Designing a minibinder against a Parcubacteria cupin domain

An isoleucine on a beta strand is the landmark of this site, with hydrophobic neighbours around it and charged side chains along the rim. It belongs to the target, a cupin type-2 domain-containing protein from the Parcubacteria group. The binder is a 72-residue miniprotein that meets it with two helices. All structures and binding effects here are predicted by computation, not measured in a lab.

Target sequence: MNIVKTKINHTDARGFIKDILTGVPVDAITLVTFTKGAVRGNHYHNQTVQHDYIVKGSMICRQQKEKGGSIDEAILVAGDVVTHPAGTRHAFKALEEAEMLSCTHGPRQGENFESDVVRLTGEEKLID

Starting binder: SFDEDFLEFFANFARRYAEFRARRNRNGTNTTEEEDEQEEQFEEQARVMARLFARYVRERRRRRRGQGGQQQ

Folding the sequences together gives this model.
């Protein structure tokens, strides 16, 4: 699982400056919030790459590169950026109240007859 | 319930963390920069899990006192 710990670039009496994402294309940024125990994801994107920056709190993240493959698991904490390549199955479960910025790069929605999002159901879900 | 899921997850995390520490102790200080970064990330996760477990214990004790009877 690709997890990058963001680092503060500069601090002074006014506060600090921190780069979250650099050198990657982003088409959309979405604020996603979680109540304690909330589950989100359990899907993959056919063409979209997703970078999630954890603003607040902590959550379980599970990834699976392909159907029937091994499941990779980590705890995401504030300041982490996790990346989900296209085709990578992913899901989250909040361990406490949490917030993340989901930064996505992908083709326009709905252009190719189907949603870019493919939902996992039943036993294929990574987190219940 | 969330409590059951949390406890199962915590137990699995604690086992993985103990195995990681055991492996590090056997290797001593002979580690790569990548391994050191992975260790620091795992240690931060451990600190978060410890905090969440302490909260869980505190909240469960409060529920037991509330069920068990009178204040004071």
């Amino acid at each position: 699982m690709n997890i990058v710990k963001t680092k503060i670039n500069h601090t002074d009496a006014r506060g600090f400056i921190k780069d979250i994402l650099t050198g990657v294309p982003v088409d959309a940024i979405t604020l996603v919030t979680f109540t304690k125990g909330a589950v989100r994801g359990n899907h993959y994107h056919n063409q979209t790459v997703q970078h999630d920056y954890i603003v607040k709190g902590s959550m379980i993240c599970r990834q699976q590169k392909e159907k029937g493959g091994s499941i990779d698991e980590a705890i995401l904490v504030a300041g982490d950026v996790v990346t989900h390549p296209a085709g990578t199955r992913h899901a989250f479960k909040a361990l406490e109240e949490a917030e993340m910025l989901s930064c996505t790069h992908g083709p326009r929605q709905g252009e190719n007859f189907e949603s870019d999002v493919v939902r996992l159901t039943g036993e294929e879900k990574l987190i219940d | 319930s969330f409590d059951e899921d949390f406890l199962e997850f915590f137990a699995n995390f604690a086992r993985r963390y103990a195995e990681f520490r055991a492996r590090r102790n056997r290797n001593g200080t002979n580690t790569t920069e990548e391994e050191d970064e992975q260790e620091e990330q795992f240690e931060e996760q451990a600190r978060v899990m410890a905090r969440l477990f302490a909260r869980y214990v505190r909240e469960r004790r409060r529920r037991r006192r509330g069920q068990g009877g009178q204040q004071q």

That isoleucine is the target's Ile75. At the start, the binder's first helix reaches it with Phe9 and Phe13, and the second with Gln45 and Met49. Each trial changes the current lead, meaning the best design so far, and is compared with it.

Trial 1. If you change phenylalanine 9 to tryptophan and arginine 51 to glutamate in this binder, predicted binding goes down. Phe9 lies against the target's Ile60, Glu73, Ile75 and Leu95, while Arg51 forms a salt bridge with target Glu96. The variant cannot be placed reliably on the target. The larger ring may not fit, and the new glutamate may repel Glu96, but this trial cannot separate the two. The starting design remains the current lead.

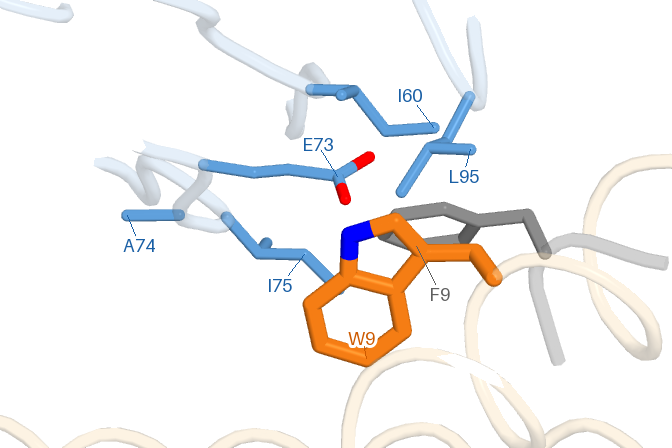
Phenylalanine 9 to tryptophan near target Ile60, Glu73, Ile75 and Leu95, with the old side chain gray, the new one orange and target residues blue. Throughout, dashed lines are the polar contacts of just the one model drawn; the text goes by what most predictions agree on, which may be fewer bonds.

Trial 2. Re: phenylalanine 2 to leucine, asparagine 12 to arginine and glutamine 41 to methionine, this version is predicted to bind more tightly. Leu2 keeps the old ring's contacts with target Lys36, Gly37 and Leu95 and adds Lys93. Where Asn12 had no lasting partner, Arg12 forms a salt bridge with target Glu73, though it also nears the like-charged target Arg62. On the second helix, Gln41 grazes target Ile3, and Met41 brushes Met1 and Ala74 as well. Elsewhere, the binder's Phe6 gains target Leu95 and its Phe13 lets go of Ile75. No single change can take the credit, and all three are carried forward.

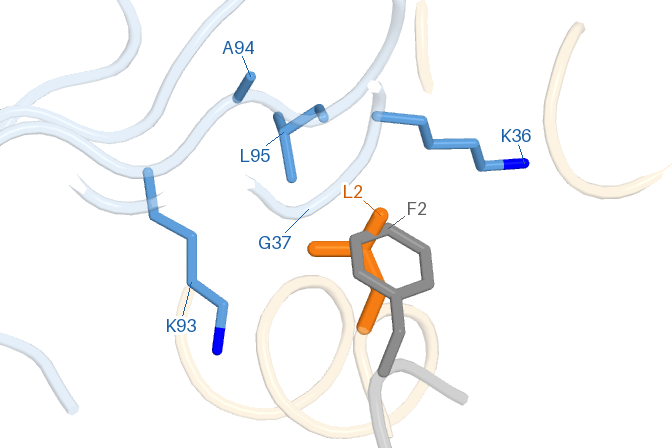
Phenylalanine 2 to leucine, beside target Lys36, Gly37, Lys93 and Leu95.

Trial 3. The predicted affinity conferred by glutamate 4 to aspartate roughly equals that of the current lead. This first-helix position holds no stable contact with the target in either form. Shortening the side chain while keeping its charge seems to matter little here, and the change is not kept.

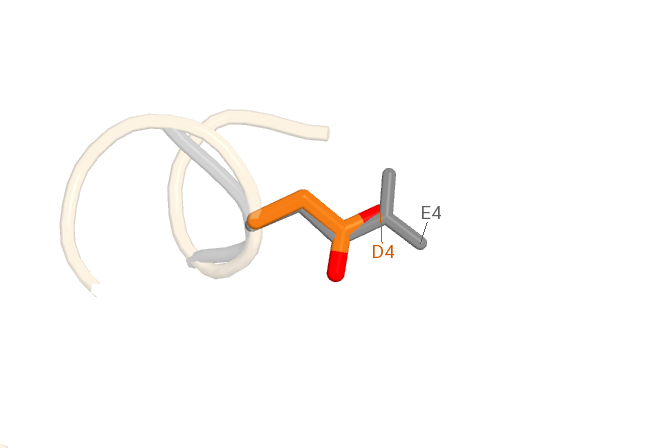
Glutamate 4 to aspartate, with no target residue close enough to draw.

Trial 4. The phenylalanine 9 to leucine variant is predicted to be a far weaker binder than the current lead. In the lead, the ring spans the target's Ile60, Glu73, Ala74 and Ile75; with leucine, no convincing complex emerges. Leucine is also hydrophobic, so the likely problem is shape: a smaller, branched side chain cannot cover the same surface as a flat ring. Phe9 stays.

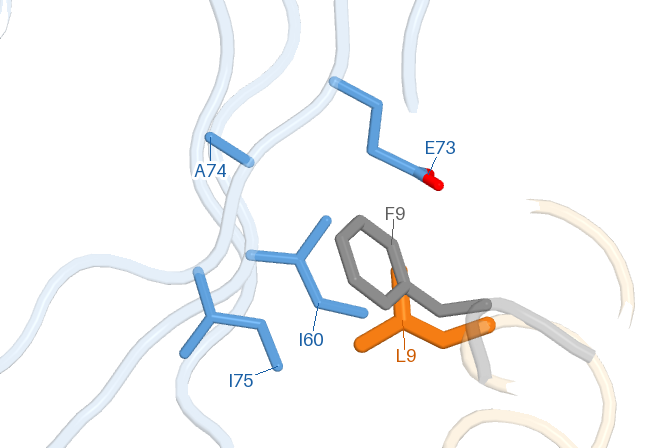
Phenylalanine 9 to leucine, against target Ile60, Glu73, Ala74 and Ile75.

Trial 5. If you change leucine 52 to tyrosine, predicted binding drops. From the second helix, Leu52 nestles against the target's Ser58 and Ile75. Tyr52 gives up both and rests on target Leu95 instead. The longer, more rigid side chain probably cannot occupy the space beside Ile75, so the lead keeps its leucine.

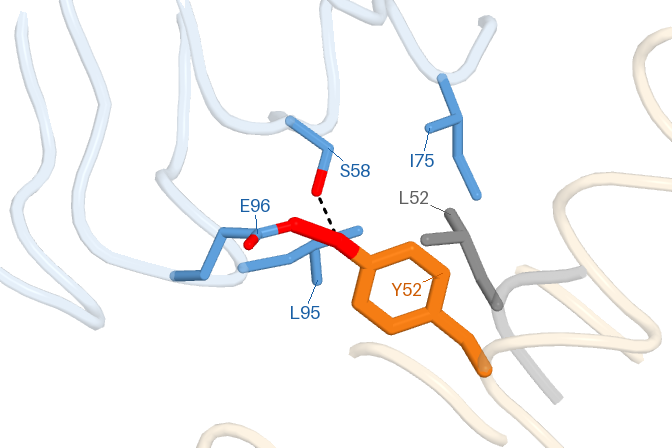
Leucine 52 to tyrosine, among target Ser58, Ile75, Leu95 and Glu96.

Trial 6. Re: leucine 2 to isoleucine, arginine 16 to lysine and leucine 52 to tyrosine, the combination is predicted to bind more loosely. Ile2 touches the same target residues as Leu2. On the first helix, Lys16 preserves the salt bridge to target Glu73 but loses the close packing that arginine adds. Tyr52 again leaves target Ile75 and only skims Ser58 and Glu96. Since the tyrosine is unfavorable alone, it could account for the result without the other two. None is kept.

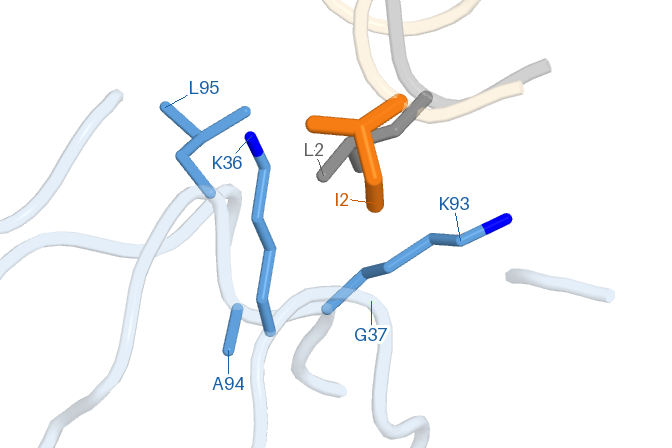
Leucine 2 to isoleucine, beside target Lys36, Gly37, Lys93 and Leu95.

Trial 7. The computed affinity conferred by methionine 41 to isoleucine plus arginine 55 to tryptophan trails that of the current lead by a wide margin. Ile41 loses methionine's light contacts with target Met1, Ile3 and Ala74. Further along the second helix, Trp55 trades a salt bridge with target Glu96 for a glancing touch on Leu95. The lost charge pair looks the more costly, but neither change is tested alone. Both are dropped.

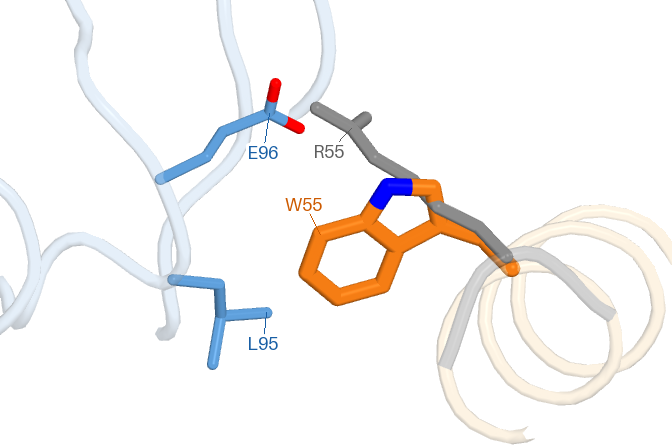
Arginine 55 to tryptophan, near target Leu95 and Glu96.

Trial 8. The variant with arginine 16 to glutamine and glutamate 59 to glutamine is modelled as a weaker binder than the current lead. Arg16 both lies against target Glu73 and pairs with its charge, whereas the neutral Gln16 hardly reaches it. Glu59, on the second helix, has a faint contact with target Lys36 that Gln59 lacks. The binder's Leu52 also slips off target Ser58. Neutralizing these rim charges plausibly costs electrostatic attraction, and the lead is unchanged.

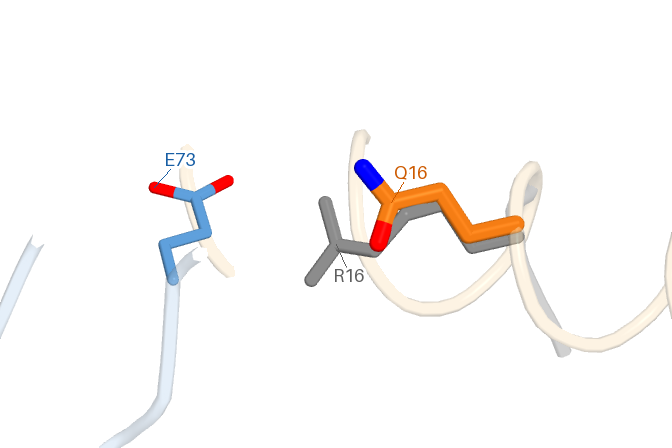
Arginine 16 to glutamine, next to target Glu73.

Trial 9. If you change leucine 2 to isoleucine and phenylalanine 9 to leucine, predicted binding falls sharply. There is no dependable bound arrangement, so neither the contacts around target Lys36 and Lys93 nor those around Ile60 and Ile75 can be traced. Leu9 alone does similar damage in trial 4, so Ile2 need not be at fault, though it offers no rescue. Neither goes forward.

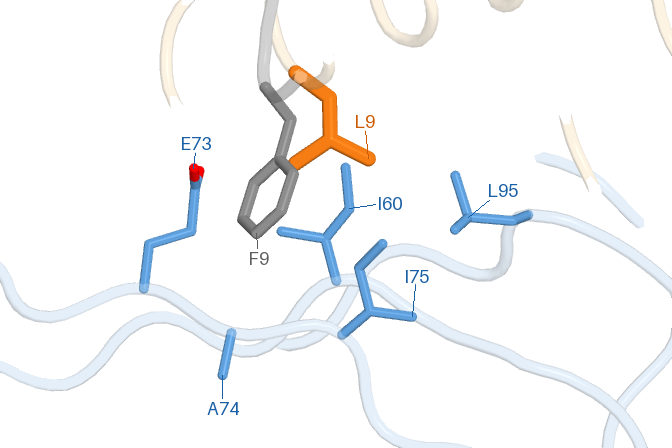
Phenylalanine 9 to leucine, near target Ile60, Glu73, Ile75 and Leu95.

Trial 10. Re: leucine 2 to glutamate, this binder is predicted to hold the target much more loosely. Leu2 sits against target Lys36, Gly37, Lys93 and Leu95. You might expect an acid to suit those lysines, but Glu2 settles on nothing and the binder moves. Its Phe6 leaves target Leu95, and a new salt bridge from its Glu37 to target Lys7 does not compensate. The patch probably presents the lysines' hydrocarbon stems, which suit a nonpolar partner. Leu2 stays.

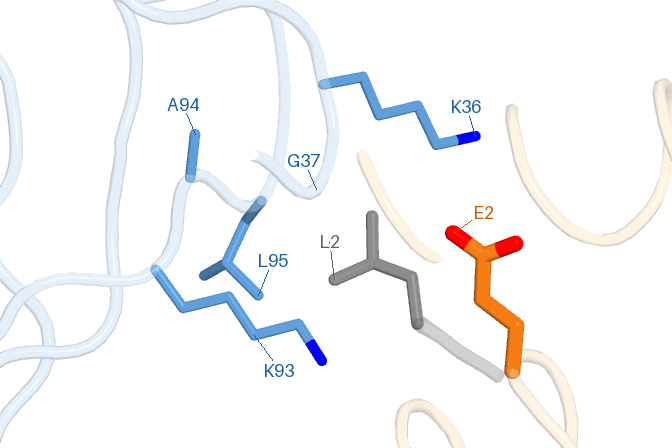
Leucine 2 to glutamate, near target Lys36, Gly37, Lys93 and Leu95.

Trial 11. The predicted affinity conferred by glutamine 45 to methionine falls far short of the current lead's. Gln45, on the second helix, contacts target Ala74 and hydrogen bonds to the backbone of Ile75. With methionine, the binder finds no trustworthy placement. Methionine is similar in size but cannot donate a hydrogen bond, which suggests that this stretch of target backbone needs a polar partner. The change is discarded.

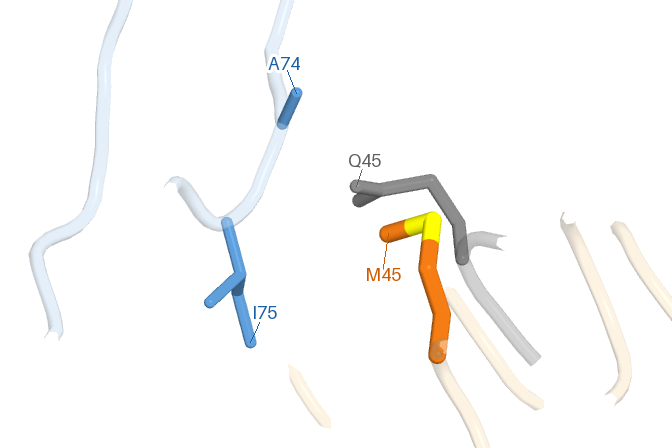
Glutamine 45 to methionine, beside target Ala74 and Ile75.

Trial 12. The variant with phenylalanine 6 to aspartate and phenylalanine 9 to tyrosine is expected to be a much weaker binder than the current lead. Phe6 covers target Ile75 and Leu95, next to Phe9 on Ile60 and Ile75. After the changes, the way the two proteins meet is uncertain. A charge and a hydroxyl would both be costly to bury on this greasy surface, but their separate effects are unknown. Both phenylalanines stay.

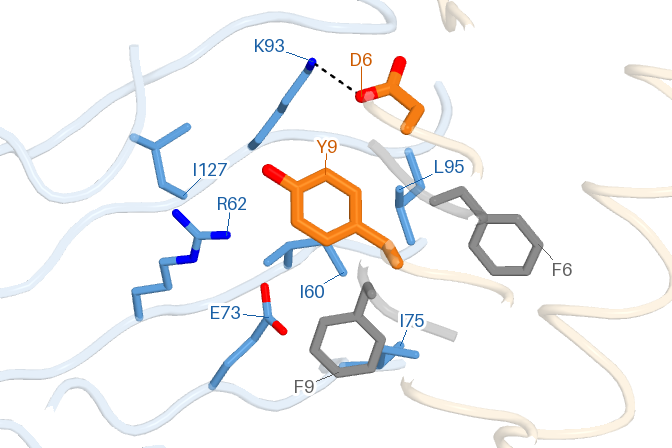
Phenylalanine 9 to tyrosine and phenylalanine 6 to aspartate, near target Ile60, Arg62, Glu73, Ile75, Lys93 and Leu95.

Trial 13. If you change phenylalanine 10 to arginine and tyrosine 56 to methionine, predicted binding goes up. Neither position, one on each helix, engages the target consistently before or after. The binder's Arg63 moves away from the like-charged target Lys36, but that also happens in trials 3, 6 and 8 without benefit. The contacts therefore don't explain the gain. Both changes join the current lead.

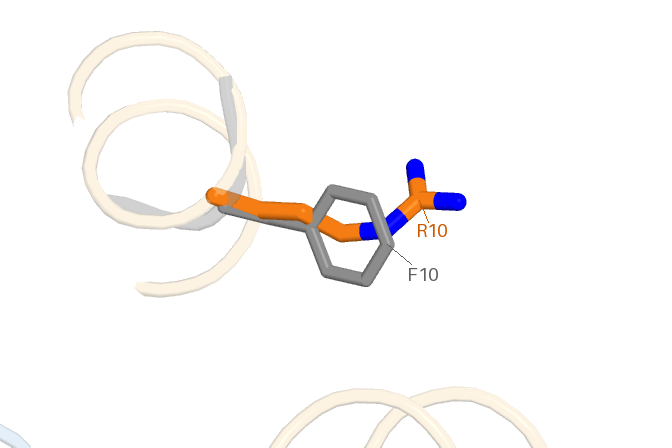
Phenylalanine 10 to arginine, with no target residue near enough to show.

Trial 14. Re: leucine 2 to tryptophan and glutamate 44 to leucine, the pair is predicted to bind far more loosely. Trp2 loses leucine's hold around target Lys36 and Lys93, and Leu44 gives up the second helix's salt bridge with target Lys5. The binder repositions, pulling its Phe6 off target Leu95 and its Val48 off Val77. Excess bulk, the missing charge or both could be responsible. Neither change is kept.

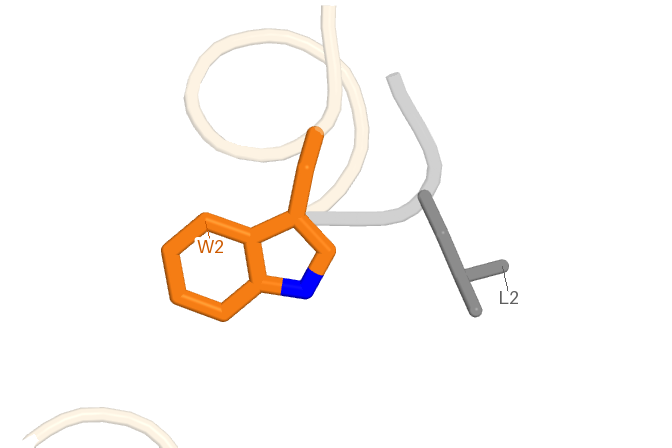
Leucine 2 to tryptophan, with the old binder laid onto the new pose and no target residue close enough to draw.

Trial 15. The modelled affinity conferred by phenylalanine 9 to asparagine is far below that of the current lead. Asn9 retains target Ile60 but loses Glu73, Ala74 and Ile75. The binder slides, so that its Phe13 takes up target Ile75 while its Leu2 comes away from Gly37, Lys93 and Leu95. As with leucine, a smaller side chain seems unable to replace the ring that seats this helix. Phe9 remains.

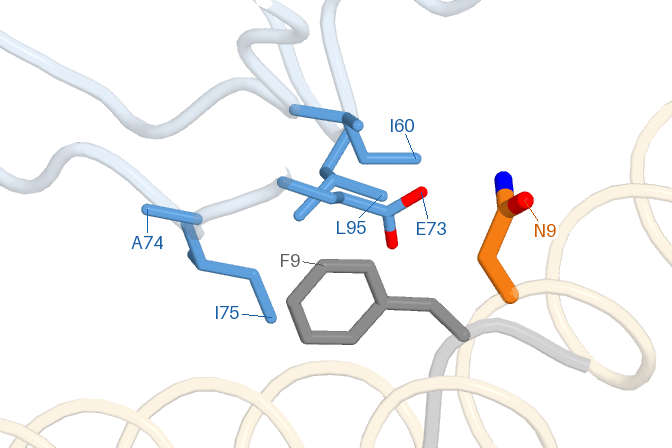
Phenylalanine 9 to asparagine, near target Ile60, Glu73, Ala74 and Ile75.

Trial 16. The glutamine 45 to arginine variant is predicted to be a stronger binder than the current lead. Arg45 keeps the hydrogen bond to the backbone of target Ile75. It exchanges glutamine's contact with Ala74 for packing along Ile75 and Val77, and adds a salt bridge to target Asp80. Arginine apparently supplies the donor that methionine lacks, plus the length and charge to reach an acid. This becomes the current lead.

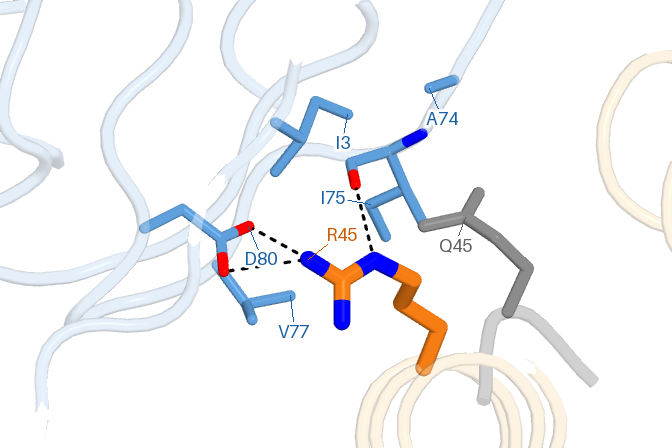
Glutamine 45 to arginine, alongside target Ala74, Ile75, Val77 and Asp80.

Trial 17. If you change arginine 60 to aspartate in the binder, predicted binding more or less stays put. Neither side chain at this second-helix position has a persistent partner on the target, which is probably why even a charge reversal goes unnoticed. The change is not carried forward.

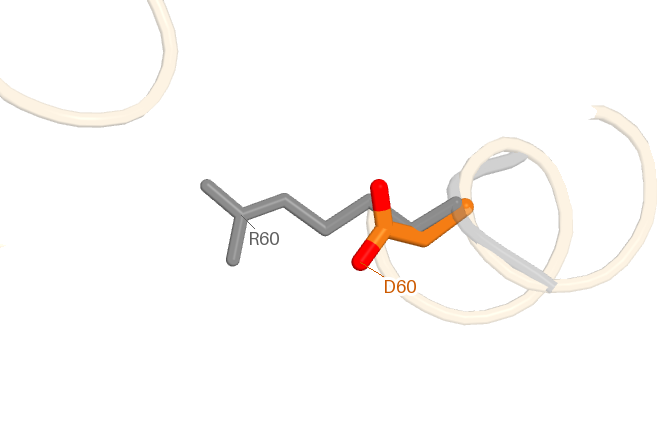
Arginine 60 to aspartate, with no target residue within drawing range.

The best design overall is the one from trial 16, carrying Leu2, Arg10, Arg12, Met41, Arg45 and Met56. It is predicted to bind far better than the start, and its modelled interface is confident.

Final binder: SLDEDFLEFRARFARRYAEFRARRNRNGTNTTEEEDEQEEMFEERARVMARLFARMVRERRRRRRGQGGQQQ

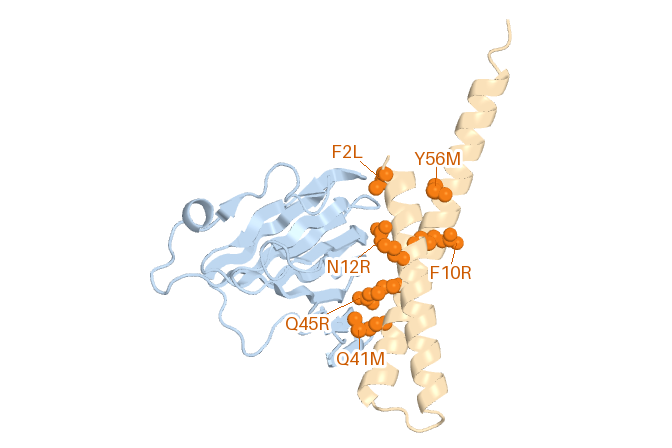
The whole final complex, with the target pale blue, the binder pale orange and the side chains that differ from the start as orange spheres.

So what does this target want? The predictions favor a closely fitted hydrophobic centre. Keep phenylalanine at binder position 9, over target Ile60 and Ile75, since every variant that replaces it fares worse. Around it, they favor Phe6 and Leu52 near target Leu95, Val48 on Val77, and a medium-sized nonpolar residue such as leucine at position 2, against Lys36 and Lys93. Position 45 appears to need a hydrogen bond donor for the target's Ile75 backbone, and arginine does best of those tried, also reaching Asp80.

At the rim, the predictions favor complementary charges: binder Arg12 and Arg16 for target Glu73, Arg51 for Glu96, and the binder's acidic Asp5, Glu44 and Glu59 for target Lys93, Lys5 and Lys36 respectively. That evidence is softer, because none of these is changed alone. Avoid shrinking the ring at position 9, putting glutamate at 2, methionine at 45 or tyrosine at 52, and be wary of exchanging a salt bridge for hydrophobic bulk.